The target was the plasmid stabilization system protein from Eubacteriales.

Target sequence: MGKVEYSPKAQEDLWKIRAYIIENFGIDTAQKALVKITASINRLGEYPLLGVSLSKMFDVSTDYMYLFCGKNYVFYRIEGNIVKVVRVLNEQQDFLRVLFEIYIDSDEDEDQ

Starting nanobody, numbered sequentially along the chain: QVQLVESGGGLVRTGGSLRLSCAASGSGISHTIRKWYRQAPGLQREWIATIFSEDLIRYASSVEGRFTGSRENEETVYLYLNNLEPEDTAVYYCEVIIPKTGQSYWGQGTQVTVSS

Predicted complex (target, then binder):
């Protein structure tokens, strides 16, 4: 059974999502939302290939993947037995631009 | 549940230009990713461009500088083919990808023929 690890940025993302929901919808709604998000992420530990590969989007080989759950995109990669959650982005954010910047910035650095 | 129609192909001389259109309809077509491919007889399908949004577009090196993608709205994207050469002769296909699920749909293709 694989493990799930959260990056510091992913932890910050989850904290911000929780804070936003509490402020706008209350603590009970926030708790239910976070339970759903973390349950879906925990399933990736058992089924890491549940998500969608970014290879499909960019027509290149990559170990980055994402899974849409609730109203959020979970961006992750697989390292051996570990699923590393990189970001958790709400669907109202421009997630394609964020993913594009993460991926393209890596390529540009590599080209240097 | 998603229907895709490519159009705008035709016969054009070397050095000419065409505008291809990819129109999607159906449920879930908001914020979709559009990809253009082409397939010449006897060859494998070749990726040529991906339109992520109005201002996020990537091109294959074989067409960069000559082909330009654009998104008009949620339904319709264009591919402008400029400075066409006989080697660009192919059936051009559009793929729509639904980001939430990763599911994709394909159109029937539109023929582009470039004469000498």
């Amino acid at each position: 059974m694989g493990k799930v690890e959260y990056s510091p940025k992913a932890q910050e993302d989850l904290w911000k999502i929780r804070a936003y929901i509490i402020e706008n919808f209350g603590i009970d709604t926030a708790q239910k939302a976070l339970v759903k998000i973390t349950a879906s992420i925990n399933r990736l530990g058992e089924y890491p290939l549940l998500g969608v590969s970014l290879s499909k989007m960019f027509d290149v080989s990559t170990d980055y993947m994402y899974l849409f759950c609730g109203k959020n995109y979970v961006f992750y990669r697989i390292e051996g037995n570990i699923v590393k959650v990189v970001r958790v982005l709400n669907e109202q954010q421009d997630f394609l631009r964020v993913l594009f910047e993460i991926y393209i910035d890596s390529d540009e650095d590599e080209d240097q | 549940q998603v229907q895709l129609v490519e159009s705008g192909g035709g016969l054009v001389r070397t050095g000419g230009s065409l505008r291809l259109s990819c129109a999607a309809s159906g449920s879930g077509i908001s914020h979709t990713i559009r990809k253009w491919y082409r397939q010449a007889p006897g060859l494998q399908r070749e990726w040529i461009a991906t339109i992520f949004s109005e201002d996020l577009i990537r091109y294959a090196s074989s067409v960069e500088g000559r082909f330009t993608g654009s998104r008009e709205n949620e339904e319709t994207v264009y591919l402008y083919l400029n400075n066409l050469e006989p080697e660009d002769t192919a059936v051009y296909y559009c793929e729509v990808i639904i980001p939430k699920t990763g599911q994709s749909y394909w159109g029937q293709g539109t023929q582009v023929t470039v004469s000498s």

Every structure and every change in binding described here was computed, and none was measured in the lab.

## Step 1: positions 35 and 55

We begin with two binder mutations, K to D at position 35 in CDR1 and D to Q at position 55 in CDR2. Predicted binding after this pair was greatly reduced, and the variant could not be placed reliably. K35 had formed a hydrogen bond to the backbone of target K56 and a salt bridge with target D59, while D55 had paired with target R97. Reversing one charge and removing the other probably spoiled those pairings, though we cannot divide the blame. The starting design remained the running best.

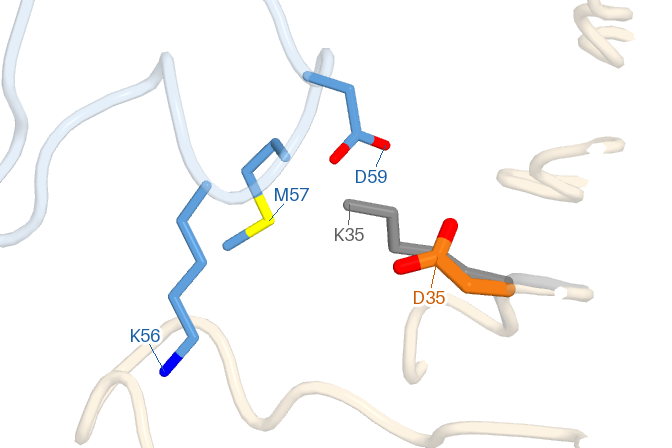
K to D at position 35, laid onto the earlier pose near target K56, M57 and D59, with the old side chain gray, the new one orange and target residues blue. Only one of the repeated predictions is pictured each time, with dashes for its possible hydrogen bonds; the text goes by what most predictions agree on, which may be fewer bonds.

## Step 2: positions 52 and 102

Next came F to T at position 52 in CDR2 and G to W at position 102 in CDR3. Under this variant, interaction was predicted to be strongly disfavoured, and we dropped it. F52 had rested against target M57 and F58, and G102 had made a backbone hydrogen bond to target K56. With no dependable structure, we could only suspect lost hydrophobic packing, added bulk, or both.

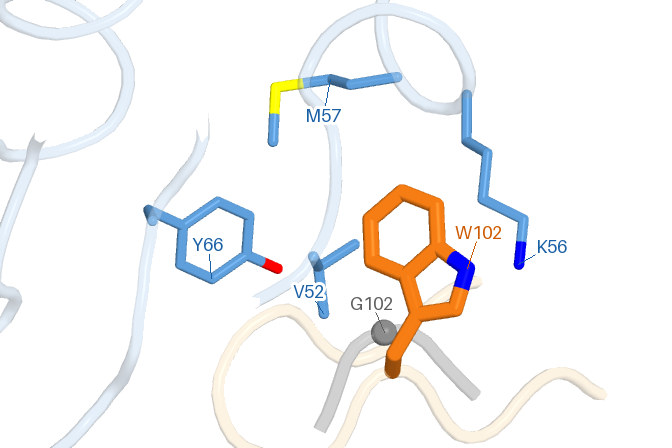
G to W at position 102, with target V52, K56, M57 and Y66.

## Step 3: position 100

Relative to the running best, K to W at position 100 in CDR3 made the predicted interaction weaker. The lysine had lain against target F68 while pairing with target E91. The variant's placement was uncertain, but tryptophan cannot form that salt bridge, which may explain the loss. We kept the lysine.

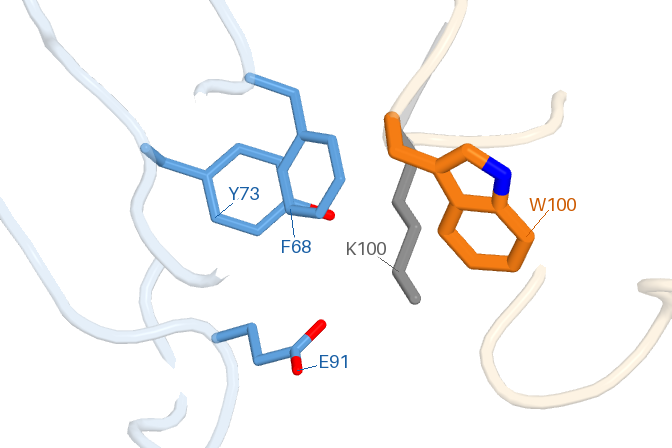
K to W at position 100, with target F68, Y73 and E91.

## Step 4: position 52

The computed binding call for F to V at position 52 was essentially no change. Valine kept target F58 and traded M57 for L96, while binder R58 picked up target V60. So the site apparently needed no aromatic ring, and a smaller hydrophobic group could serve. The running best stayed as it was.

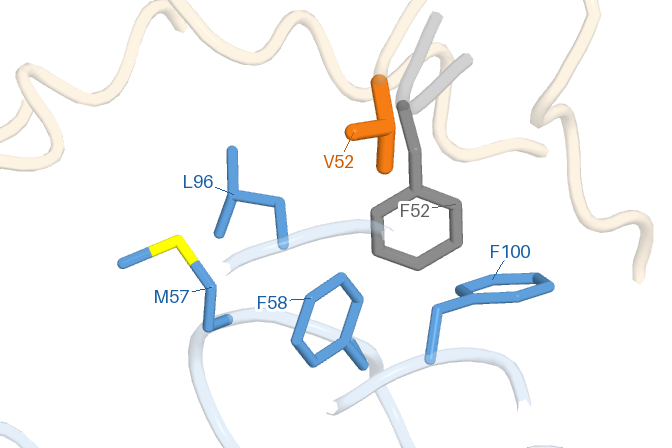
F to V at position 52, with target M57, F58, L96 and F100.

## Step 5: positions 52 and 102

Predicted binding after F to V at position 52 together with G to W at position 102 was reduced. Valine again touched target F58 and L96. Tryptophan gave up glycine's bond to target K56, lay against G51, V52, Y66 and L67, and hydrogen-bonded to Y66. The binder shifted, and its R58 left target F100 for a hydrogen bond with Y103. Since valine alone had been neutral, the tryptophan was the likely cause, perhaps by displacing the binder. Neither mutation was kept.

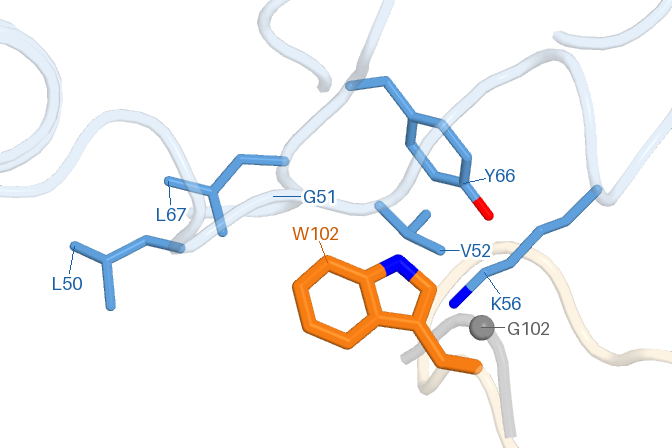
G to W at position 102, with target G51, V52, K56, Y66 and L67.

## Step 6: positions 52 and 58

Under F to L at position 52 and R to K at position 58, both in CDR2, interaction was predicted to be favoured. Leucine held target F58 and reached F100 in place of M57, while lysine lay against Y103 where arginine had met F100. Binder K35 now touched target M57, and T50 hydrogen-bonded to the M57 backbone and met F58, although framework W47 lost its hydrogen bond to target D59. CDR2 seemed to fit the target's helical surface better, but neither mutation could be credited alone. This became the running best.

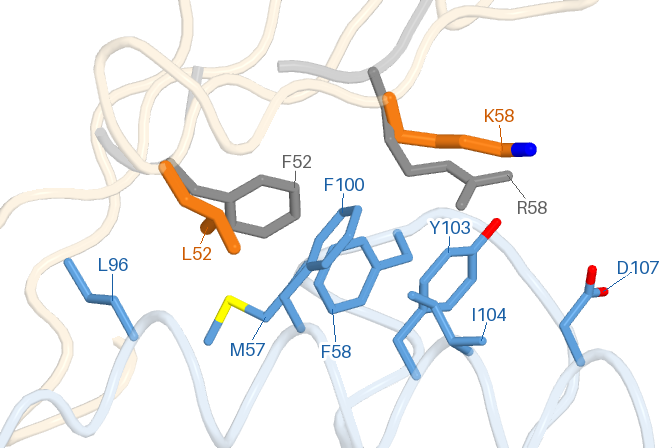
F to L at position 52 and R to K at position 58, with target M57, F58, F100 and Y103.

## Step 7: position 50

Relative to that running best, T to I at position 50 in CDR2 made the predicted interaction stronger. Isoleucine gave up threonine's hydrogen bond to the target M57 backbone but spanned both F58 and Y103. Binder K35 moved its own hydrogen bond from the K56 backbone to that of M57, and binder L52 and L56 reached target L96. K35's packing on M57 and W47's on D59 were lost. A nonpolar side chain plausibly suited these aromatic neighbours, especially with K35 taking over the backbone bond. We carried this forward as the running best.

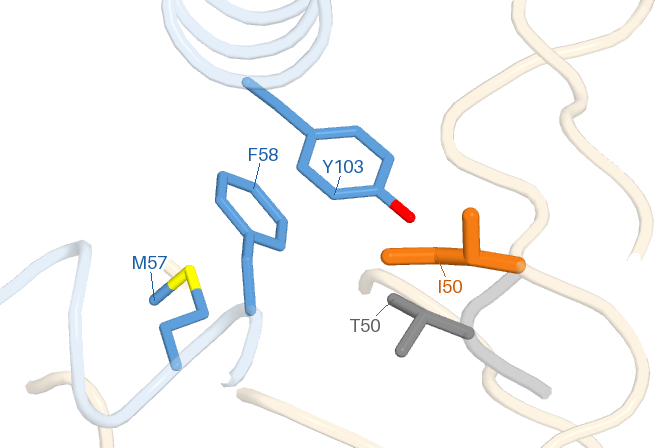
T to I at position 50, with target M57, F58 and Y103.

## Step 8: position 99

The computed binding call for P to S at position 99 in CDR3 was a loss. Like proline, serine made a backbone hydrogen bond to target Y66 and touched F95, and binder L52 even gained target F58. The contacts therefore did not explain the result. Serine may have left the loop too flexible or offered too little nonpolar surface. Proline stayed.

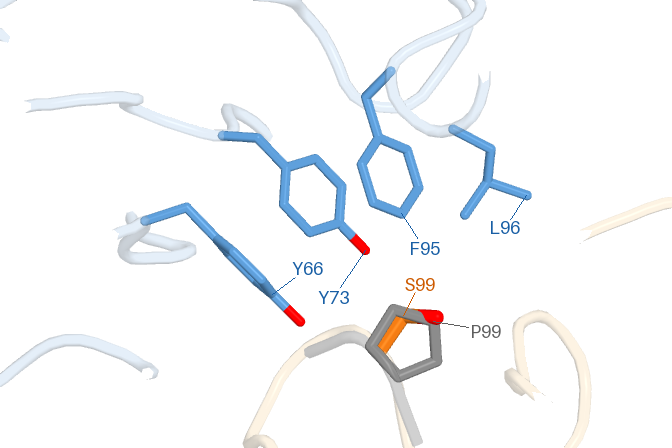
P to S at position 99, with target Y66, Y73, F95 and L96.

## Step 9: position 54

Predicted binding after E to K at position 54 in CDR2 was about unchanged. Neither side chain held a lasting contact with the target, which probably explains why even a charge reversal mattered so little. The mutation was not adopted.

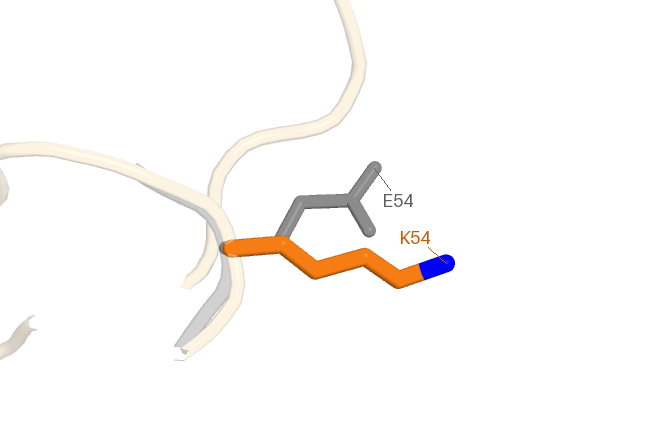
E to K at position 54, with no target residue near enough to be drawn.

## Step 10: position 50

Under I to W at position 50, interaction was predicted to be disfavoured. Tryptophan kept isoleucine's partners, target F58 and Y103, and added M57. Notice that touching more of the target did not help. The large, rigid ring may have fitted this space less comfortably, though the contacts showed no clear fault. We kept isoleucine.

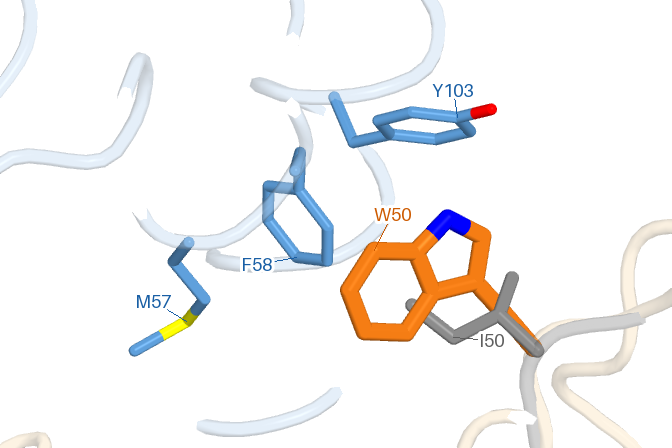
I to W at position 50, with target M57, F58 and Y103.

## Step 11: positions 53 and 99

Relative to the running best, S to T at position 53 in CDR2 with P to S at position 99 made the predicted interaction weaker. Threonine reached target L96, where S53 had had no regular partner, and S99 retained target Y66 and F95. However, binder D55 lost its salt bridge with target R97. Serine at 99 had already been unfavourable alone, and threonine did not rescue it. We set both aside.

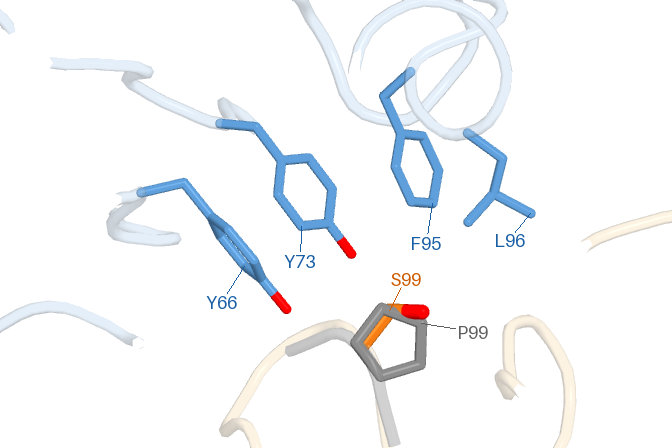
P to S at position 99, with target Y66, Y73, F95 and L96.

## Step 12: positions 29 and 99

The computed binding call for I to V at position 29 in CDR1 with P to S at position 99 was a loss. Position 29 made no persistent target contact with either residue. S99 kept the backbone bond to target Y66 but lost F95, so it was the more likely cause. The running best stood.

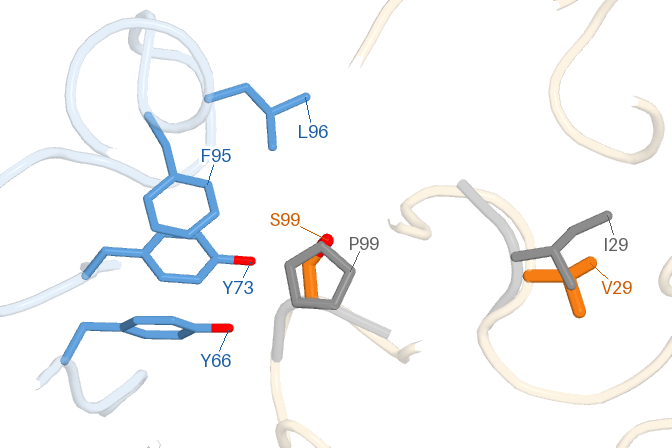
I to V at position 29 and P to S at position 99, with target Y66, Y73, F95 and L96.

## Step 13: positions 99 and 100

Predicted binding after P to S at position 99 with K to R at position 100 was reduced. Arginine reproduced lysine's packing on target F68 and salt bridge with E91. Serine held target Y66 but touched Y73 instead of F95, and binder I33 lost target L96. Suspicion again fell on the serine, and we kept neither mutation.

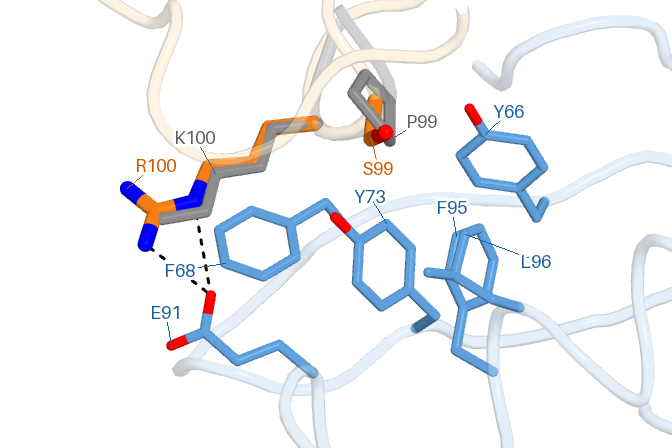
P to S at position 99 and K to R at position 100, with target Y66, F68, Y73, E91 and F95.

## Step 14: positions 99 and 100

Under P to T at position 99 with K to R at position 100, interaction was predicted to be largely unaffected. Threonine preserved target Y66 and F95, and both packed against and hydrogen-bonded to Y73. Arginine again held F68 and E91, and binder I33 again lost target L96. Only threonine's methyl group distinguished this from the previous variant, so its branching may have restored some of proline's packing or restraint. The running best was retained.

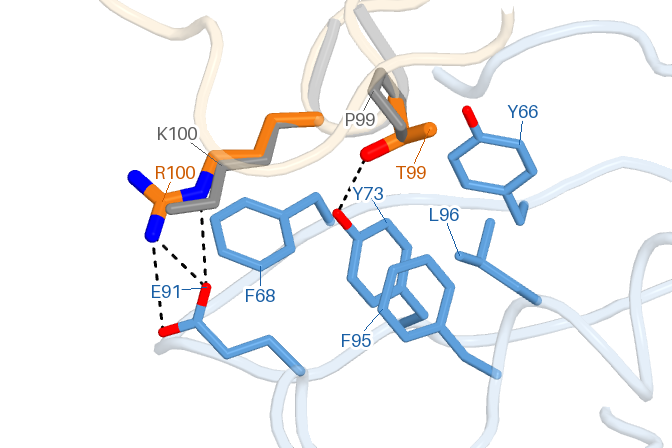
P to T at position 99 and K to R at position 100, with target Y66, F68, Y73, E91 and F95.

## Step 15: positions 54 and 99

Relative to the running best, E to K at position 54 with P to S at position 99 made the predicted interaction weaker. Position 54 still had no regular partner, and S99 kept target Y66 but lost F95. Binder I33 and L52 lost target L96, and D55 parted from target R97. Because the lysine alone had been neutral, this pointed to the serine. Neither was carried forward.

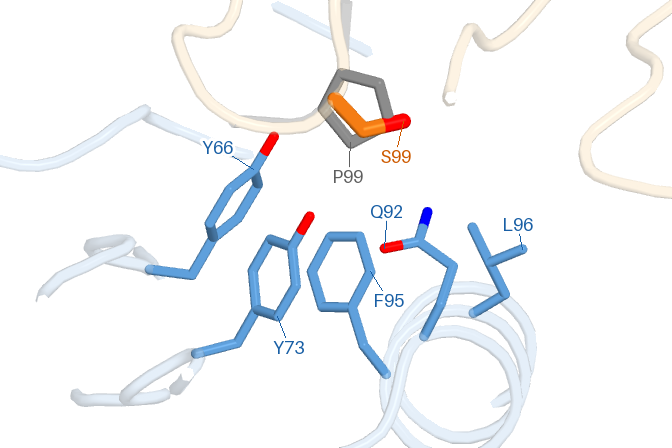
P to S at position 99, with target Y66, Y73, Q92, F95 and L96.

## Step 16: position 52

The computed binding call for L to R at position 52 was a large loss. Leucine had sat against target L96 and F100, whereas arginine paired with target D94, and the binder shifted. Binder K35 returned from the target's M57 backbone to K56 and D59, and W47 regained D59, but I50 lost target Y103 and D55 lost target R97. A charge in this hydrophobic patch apparently cost far more than the new pairings repaid. Leucine stayed.

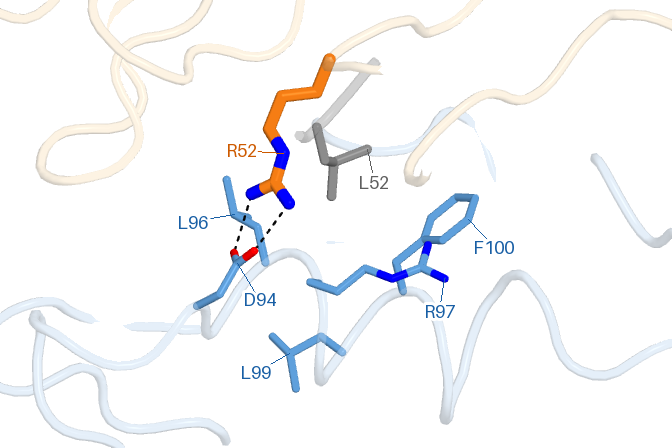
L to R at position 52, with target D94, L96, R97 and F100.

## Step 17: position 100

Predicted binding after K to Y at position 100 was greatly reduced. Tyrosine lay against target F68 and Y73 but gave up the salt bridge with E91. Binder H31 gained target Q92 and W47 gained target Y103, while D55 lost target R97. As with tryptophan, an aromatic ring seemed a poor substitute for the positive charge, and we kept lysine.

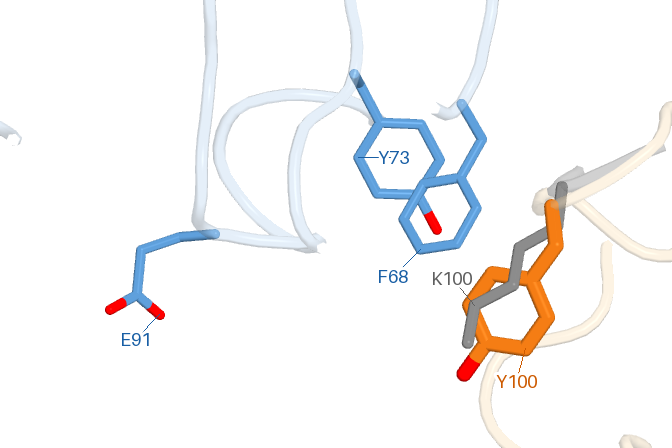
K to Y at position 100, with target F68, Y73 and E91.

## What this target wanted

The overall best was the design from step 7, carrying T to I at position 50, F to L at position 52 and R to K at position 58. Its interface was modelled with confidence, and its predicted binding was far better than the starting design's.

Final sequence: QVQLVESGGGLVRTGGSLRLSCAASGSGISHTIRKWYRQAPGLQREWIAIILSEDLIKYASSVEGRFTGSRENEETVYLYLNNLEPEDTAVYYCEVIIPKTGQSYWGQGTQVTVSS

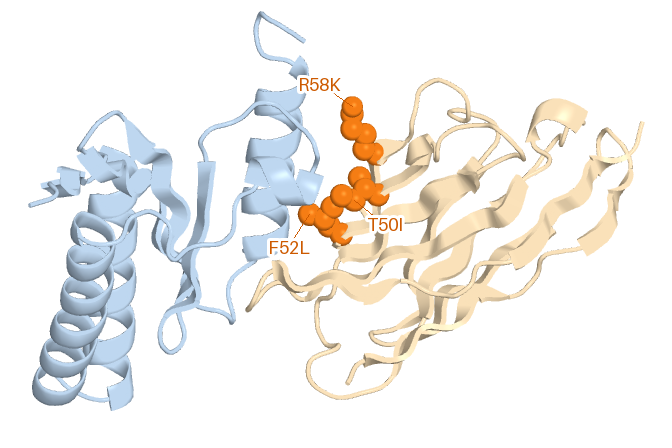
The final complex, with the target pale blue, the binder pale orange and the side chains that differ from the start as orange spheres.

The predictions favoured medium-sized aliphatic side chains against the target's helical surface: binder I50 on F58 and Y103, and L52 on L96 and F100. Binder H31, I33, L56 and I97, which were never varied, extended the packing across target M57, F95, L96 and F100.

Around this patch, they favoured well-placed polar partners. Binder K35 bonded to the target M57 backbone, D55 paired with R97, and K58 lay along F100, Y103 and I104 to reach D107. In CDR3, position 100 appeared to need a long, positive side chain spanning target F68 and E91. Position 99, beside target Y66 and F95, suited proline, with threonine tolerated alongside R100.

The predictions argued against tryptophan at binder positions 50 and 102, arginine at 52, serine at 99, aromatic rings at 100, and changing the charges at 35 and 55 together. Throughout, they favoured a good fit and matched charges over simply touching more of the target.